# A nanobody against the helical face of a DUF3168 protein

The binder covers a mostly helical surface of a DUF3168 domain-containing protein from Sphingomonadaceae, where aromatic and aliphatic side chains lie among several positive charges.

Target sequence: MSGADVVTGSDIIGALLRGYEPLTRFVPSDRIKAGRLGTTPLPALVITMISSVDRQTLKRGRMVRRTDRISVTVRAESHRDRKFAIRLIRLACADRTGRIAGAERVSVLTAGKGPEVDGPADSFEQAQDFKVSFDEPAF

Starting nanobody (VHH): DVQLVESGGGLVQPGGSLRLSCAASESILPGQLMAWYRQGPGEQRELVAVIISEDLIRYADSVKGRFTISRDNAKNMVYLLMSNLRPEDTAVYYCNRGRDGPWGQGTQVTVSS

In silico complex, binder last:
């Protein structure tokens, strides 16, 4: 089993965001980034992994239960656009379950919102966090 | 689970107006997204308007300034007021709760002289 094939909570969130048409009509898929926004036109989203934990189970399988805390930060040109994007992010990701991005038994729960803050060039930023739980191969 | 029934379509001349209605079988919670989509002959379904709340509304560029989405949560209704209709607005119109899922029957709007 290759480590290059391991799905992360960021991959799951990215798939959910890009698969939700009301969101991608407002924030095109090429403005949904992992890590950094750089010179990306606004509105834009950045997906960041905050933490990852494994829970050992008593099950005799090659799977462990993994929970990633994922932050989705919106940067927008106005308060209204930030507010709209945050709502769309929640609608795309919250309470989703099943097989997503190749990961099994996915469960996505909201895990709080960050403060509304000023960003670069008078932009408007806020983060929405999620806890993403899924089964991962164990070694 | 929630049933959505579209109505109010019809035949109208260019420049005319129609109001579409979407009746929901269950309460529409505040903050819940409601949307209108449309699909013309041989075309892909496209998003026309989105409402999350009275201050969070977006329109497709092709209808901005002509269409108005609104909701009445007490009546479990969503509306699309269409003004200054054009032949390009001819389509079956659908409402949706903002997720992929079963679509209703839709309501036909035909704009023709």
């Amino acid at each position: 089993m290759s480590g290059a094939d391991v799905v992360t909570g960021s991959d799951i969130i990215g798939a959910l965001l890009r698969g939700y048409e009301p969101l991608t009509r407002f924030v095109p898929s090429d403005r949904i980034k992992a890590g950094r926004l750089g010179t990306t036109p606004l509105p834009a989203l950045v997906i960041t992994m905050i933490s990852s934990v494994d829970r050992q189970t008593l099950k005799r399988g090659r799977m462990v239960r993994r929970t990633d805390r994922i932050s989705v930060t919106v940067r927008a040109e106005s308060h209204r656009d930030r507010k709209f994007a945050i709502r769309l992010i929640r609608l795309a990701c919250a309470d989703r379950t099943g097989r997503i991005a190749g990961a099994e038994r996915v469960s996505v729960l909201t895990a709080g919102k960050g403060p509304e803050v000023d960003g670069p060039a008078d932009s408007f930023e806020q983060a929405q966090d999620f806890k993403v739980s899924f089964d991962e191969p164990a070694f | 689970d929630v049933q959505l029934v579209e109505s109010g379509g019809g035949l109208v001349q260019p420049g005319g107006s129609l109001r579409l209605s979407c009746a929901a079988s269950e309460s529409i919670l505040p903050g819940q997204l409601m949307a209108w989509y449309r699909q013309g002959p041989g075309e892909q379904r496209e998003l026309v308007a989105v409402i999350i709340s009275e201050d969070l509304i977006r329109y497709a560029d092709s209808v901005k300034g002509r269409f108005t989405i609104s909701r009445d949560n007490a009546k479990n209704m969503v509306y699309l007021l269409m003004s200054n209709l054009r032949p390009e607005d001819t389509a079956v119109y659908y409402c949706n709760r903002g997720r992929d899922g079963p679509w209703g029957q839709g309501t036909q709007v035909t704009v023709s002289s």

Numbering runs sequentially along each chain and follows no antibody scheme. All structures and outcomes here come from computed predictions of the interface, with no affinity measured.

Initially, the binder's CDR2 loop meets target F26 and the helix from R80 to L88. CDR1 reaches target P22 and L91, CDR3 lies by Y20, L91 and R96, and the framework touches R25. Each variant is compared with the parent sequence, the best design up to that point.

## The three loops and their footholds

Is R99->S in the binder's CDR3 likely to harm binding?

Prediction: Yes, likely very harmful. R99 rests against target Y20 and hydrogen-bonds to the backbone of L91, despite the like charge of target R96 nearby. Serine yields no reliable pose, perhaps because it is too short to supply these contacts.

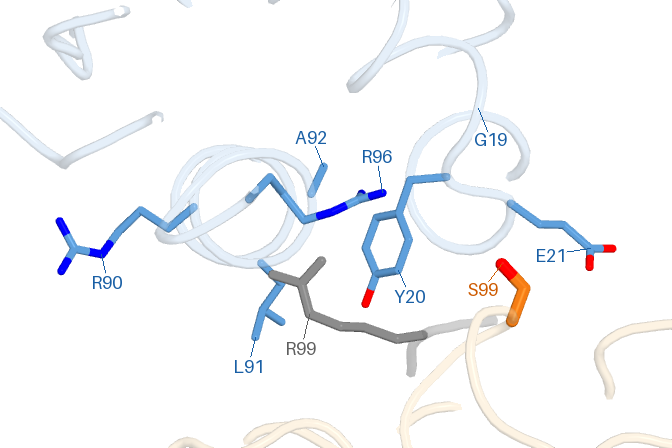
R99->S overlaid on the parent pose, with the old side chain gray, the new one orange, and target residues including Y20, L91 and R96 blue. Here and below, any dashes link polar atoms that lie close in one sampled model; the description keeps to bonds found in a majority of the models.

What is the combined effect of I52->Y and R58->W in CDR2 and R99->V in CDR3?

Prediction: Unfavourable; modelled binding suffers. In the parent, I52 sits against target F84, R87 and L88, while R58 touches target F26 and F84 and forms a salt bridge with D81. R99 is lost too, and with the new pose uncertain, no single replacement can be blamed.

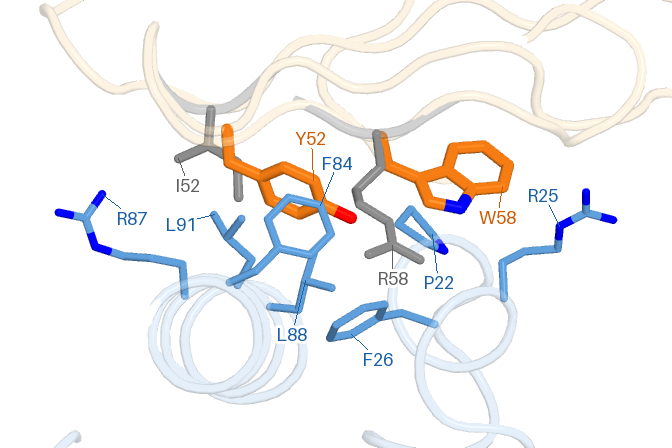
I52->Y and R58->W overlaid on the parent pose, near target F26, F84 and R87.

Is G98->V in CDR3 predicted to strengthen or weaken binding?

Prediction: It is expected to weaken it. G98 only grazes target Y20 and P22, and the valine variant cannot be placed with confidence. A branched side chain may crowd this spot or disfavour a backbone shape that glycine allows.

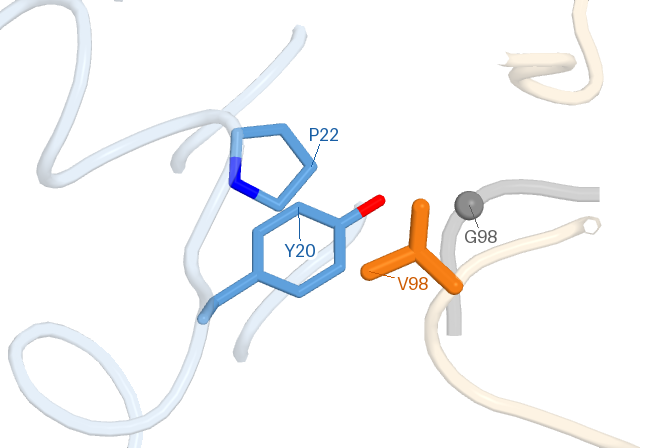
G98->V beside target Y20 and P22.

How does V50->L in CDR2 alter recognition of the target?

Prediction: Modelled recognition worsens. V50 lies against target F84, whereas leucine gives no dependable pose. Both are hydrophobic, so size or shape is the likelier difficulty.

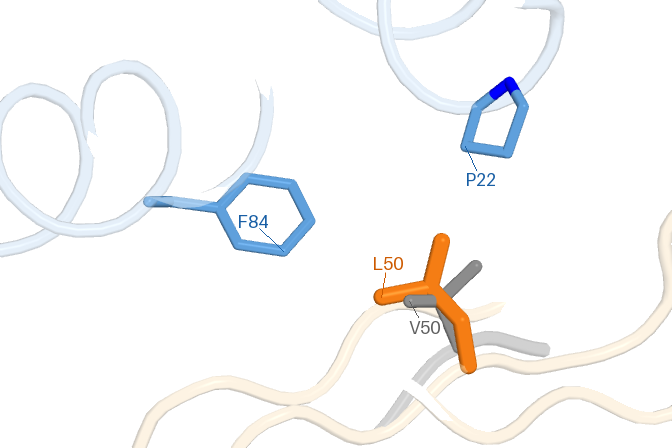
V50->L beside target P22 and F84.

Are L33->M in CDR1 and G98->Y in CDR3 likely to harm binding?

Prediction: Yes, a large loss is expected. L33 spans target P22 and L91, a good nonpolar match, and the variant has no trustworthy pose. Flexible methionine, a bulky ring in place of glycine, or both could be responsible.

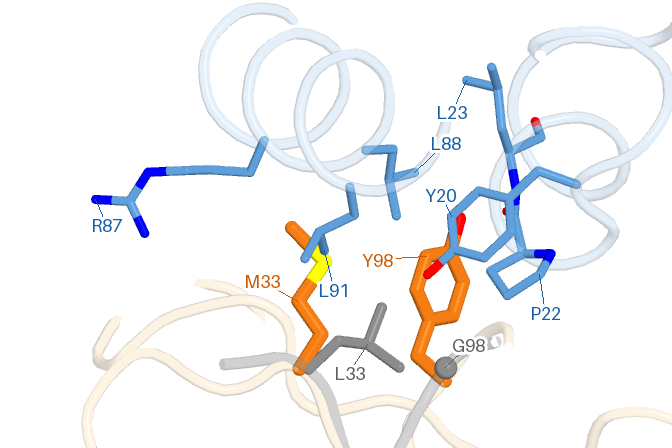
L33->M and G98->Y overlaid on the parent pose, near target Y20, P22 and L91.

## CDR2 along the basic helix

What effect do the binder replacements D55->E and L56->P have together?

Prediction: Strongly unfavourable for computed binding. D55 forms a salt bridge with target K83 and a backbone hydrogen bond to R80, while L56 leans on target K83 and F84. The new arrangement is unresolved. Proline may distort the loop, but its effect cannot be separated from that of the longer acid.

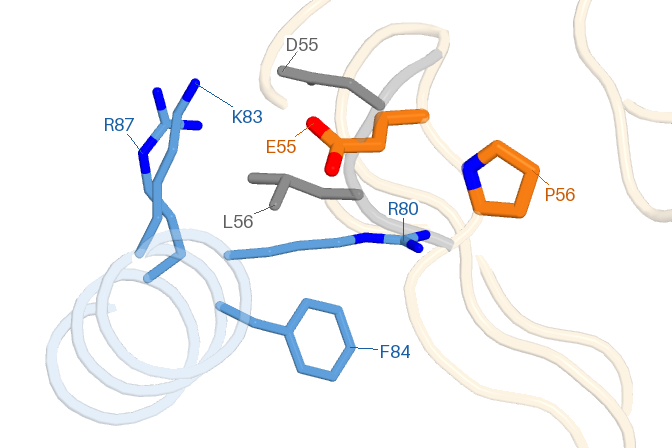
D55->E and L56->P overlaid on the parent pose, near target R80, K83 and F84.

Should I52->Q strengthen or weaken binding?

Prediction: It is expected to weaken it greatly. I52 nestles among target F84, R87 and L88, and no reliable pose emerges with glutamine. A polar amide probably suits this largely greasy patch poorly.

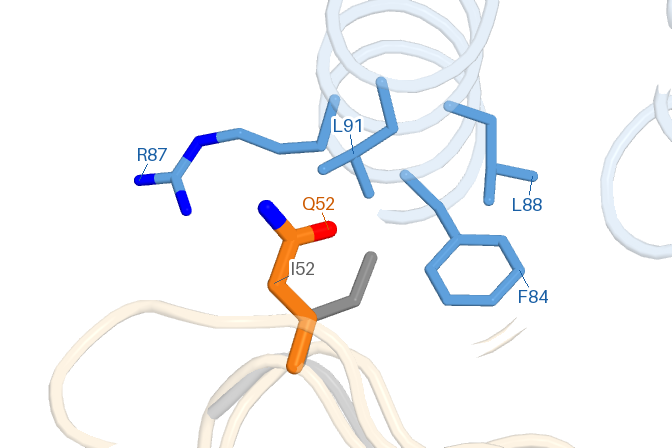
I52->Q overlaid on the parent pose, near target F84, R87, L88 and L91.

How does L56->E change the way the binder recognises the target?

Prediction: Modelled recognition improves greatly. Leucine touches target K83 and F84. Glutamate keeps the F84 contact and lies against target R87, forming a salt bridge with it. Charge pairing on this basic helix plausibly explains the gain, and the variant becomes the parent sequence.

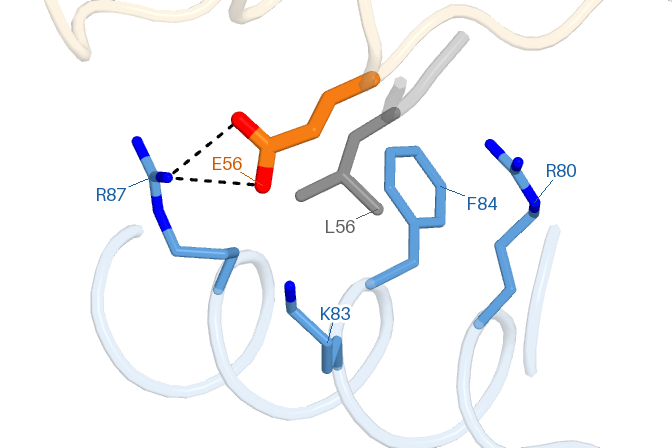
L56->E beside target K83, F84 and R87.

Are D55->Q and R58->Y likely to be harmful to binding?

Prediction: Yes, likely very harmful. In this parent D55 only brushes target R80, and glutamine makes no lasting contact. Tyrosine at 58 keeps target F84 and adds F26, but gives up the salt bridge to D81. Losing that bridge, or an acid near the basic helix, may outweigh the added packing.

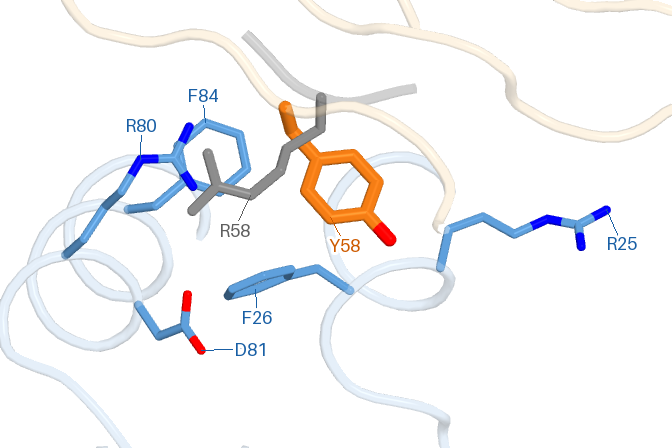
R58->Y beside target F26, D81 and F84.

## CDR1 and its neighbouring loops

What is the joint effect of L33->A in CDR1 with G98->K and R99->S in CDR3?

Prediction: Unfavourable; computed binding suffers greatly. The replacements shorten L33, which covers target P22 and L91, and R99, which meets target Y20, L91 and R96. They also put a long cation in place of glycine. The pose is uncertain, and any of the three could contribute.

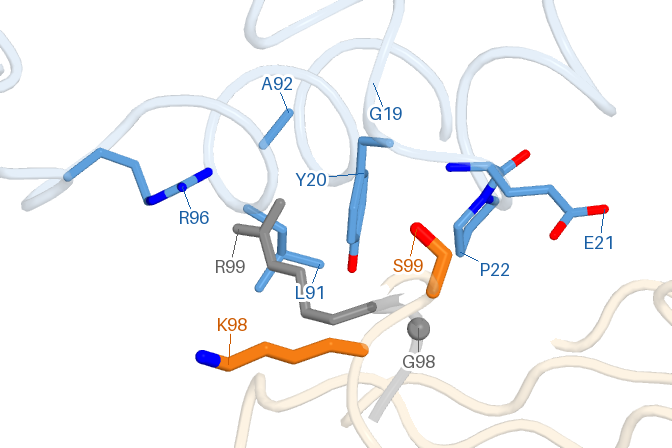
G98->K and R99->S overlaid on the parent pose, near target Y20, L91 and R96.

Is combining G31->D in CDR1, R58->W in CDR2 and D100->N in CDR3 predicted to strengthen or weaken binding?

Prediction: It is expected to strengthen it. Tryptophan trades the salt bridge with target D81 for broad packing across R25, F26 and F84. Binder position 31 only skims the target before and after, and position 100 has no steady contact. The large ring is a plausible source of the gain, though it is not tested alone here. All three replacements enter the parent sequence.

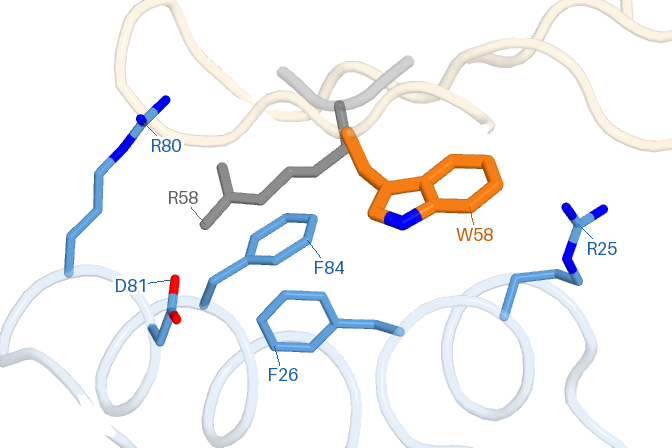
R58->W beside target R25, F26, D81 and F84.

How do D31->L and L33->A in CDR1, with I57->V in CDR2, alter recognition?

Prediction: Modelled recognition worsens sharply. The packing of L33 against target P22 and L91 dwindles to glancing contact with Y20 and L91, while binder positions 31 and 57 remain marginal. Binder V50 gains target P22 and binder I52 gains target L88, evidently without compensating. The lost leucine is the leading suspect, although three residues change.

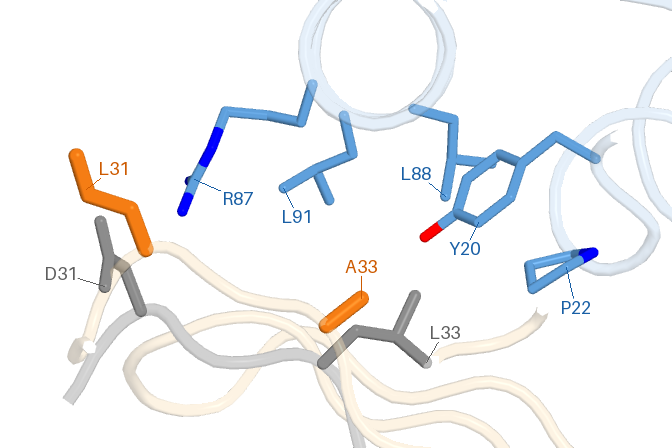
D31->L and L33->A beside target P22, R87 and L91.

Are P30->I in CDR1 and E56->L in CDR2 likely to harm binding?

Prediction: No, likely beneficial. Neither residue at position 30 makes steady contact. Leucine at 56 surrenders the salt bridge to target R87 and returns to K83 and F84. Elsewhere, binder D31 gains a backbone hydrogen bond to target R87, binder D55 regains its salt bridge with target K83, and binder W58 loses target F26.

Since glutamate wins in the starting sequence, the preference at 56 may depend on its surroundings, or replacing proline may free CDR1 enough to offset a loss. Both replacements are carried forward.

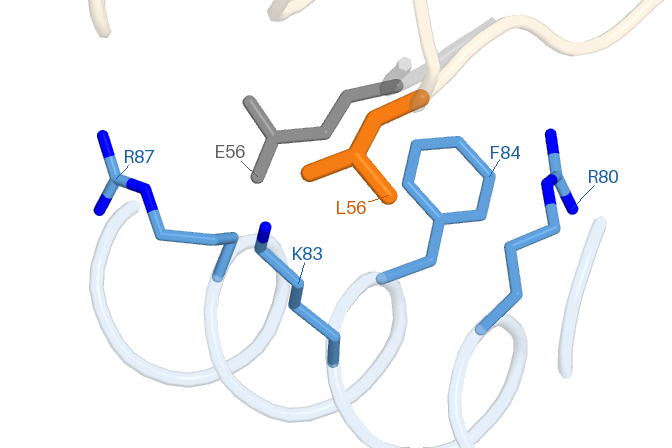
E56->L beside target K83, F84 and R87.

## The patch around target R25, F26 and F84

What effect do the binder replacements D31->N and W58->L have together?

Prediction: Strongly unfavourable for modelled binding. Asparagine preserves the backbone hydrogen bond to target R87. Leucine keeps target R25 and F84 and adds F26, and binder L47, V50 and R99 also gain contacts. The contacts therefore do not explain the loss, though a smaller side chain at 58 or the missing charge at 31 might.

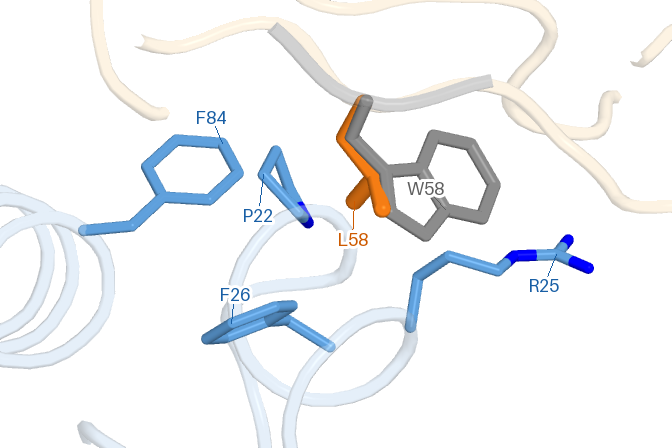
W58->L beside target R25, F26 and F84.

Is W58->I alone predicted to strengthen or weaken binding?

Prediction: It is expected to weaken it greatly. Isoleucine touches target R25 and F26 but loses F84. Although binder V50 gains target P22, binder D55 and L56 let go of target K83, and binder I57 loses its backbone hydrogen bond to target R80. Tryptophan thus appears to help seat CDR2 along the helix.

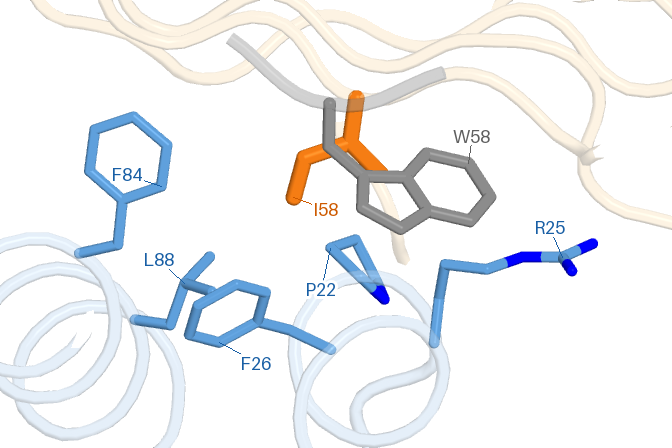
W58->I beside target R25, F26 and F84.

## The interface as a whole

The best design is the variant made by P30->I and E56->L. It differs from the start by P30->I, G31->D, R58->W and D100->N, has a confidently modelled interface, and is predicted to bind far better.

Final sequence: DVQLVESGGGLVQPGGSLRLSCAASESILIDQLMAWYRQGPGEQRELVAVIISEDLIWYADSVKGRFTISRDNAKNMVYLLMSNLRPEDTAVYYCNRGRNGPWGQGTQVTVSS

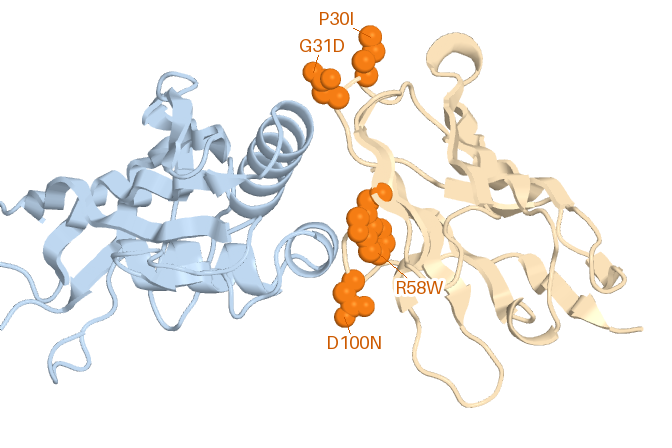
The final complex, with the target pale blue, the binder pale orange, and side chains that differ from the start as orange spheres.

The predictions favour a binder with well-fitted hydrophobic side chains: L33 on target P22 and L91, I52 on target F84, R87 and L91, and a broad tryptophan at 58 across target R25 and F84. Framework L47 adds packing on target E21, P22 and R25, but is never varied.

Around these, they favour polar anchors. Binder R99 reaches the backbone of target L91, binder D55 pairs with target K83, and the binder backbone at 31, 55 and 57 hydrogen-bonds to target R87 or R80. Binder position 56 can carry glutamate or leucine, each keeping contact with target F84.

Single replacements argue against serine at 99, valine at 98, leucine at 50, glutamine at 52 and isoleucine at 58. Shrinking L33, altering D55 and placing proline at 56 also look unfavourable, though that evidence comes only from combined replacements.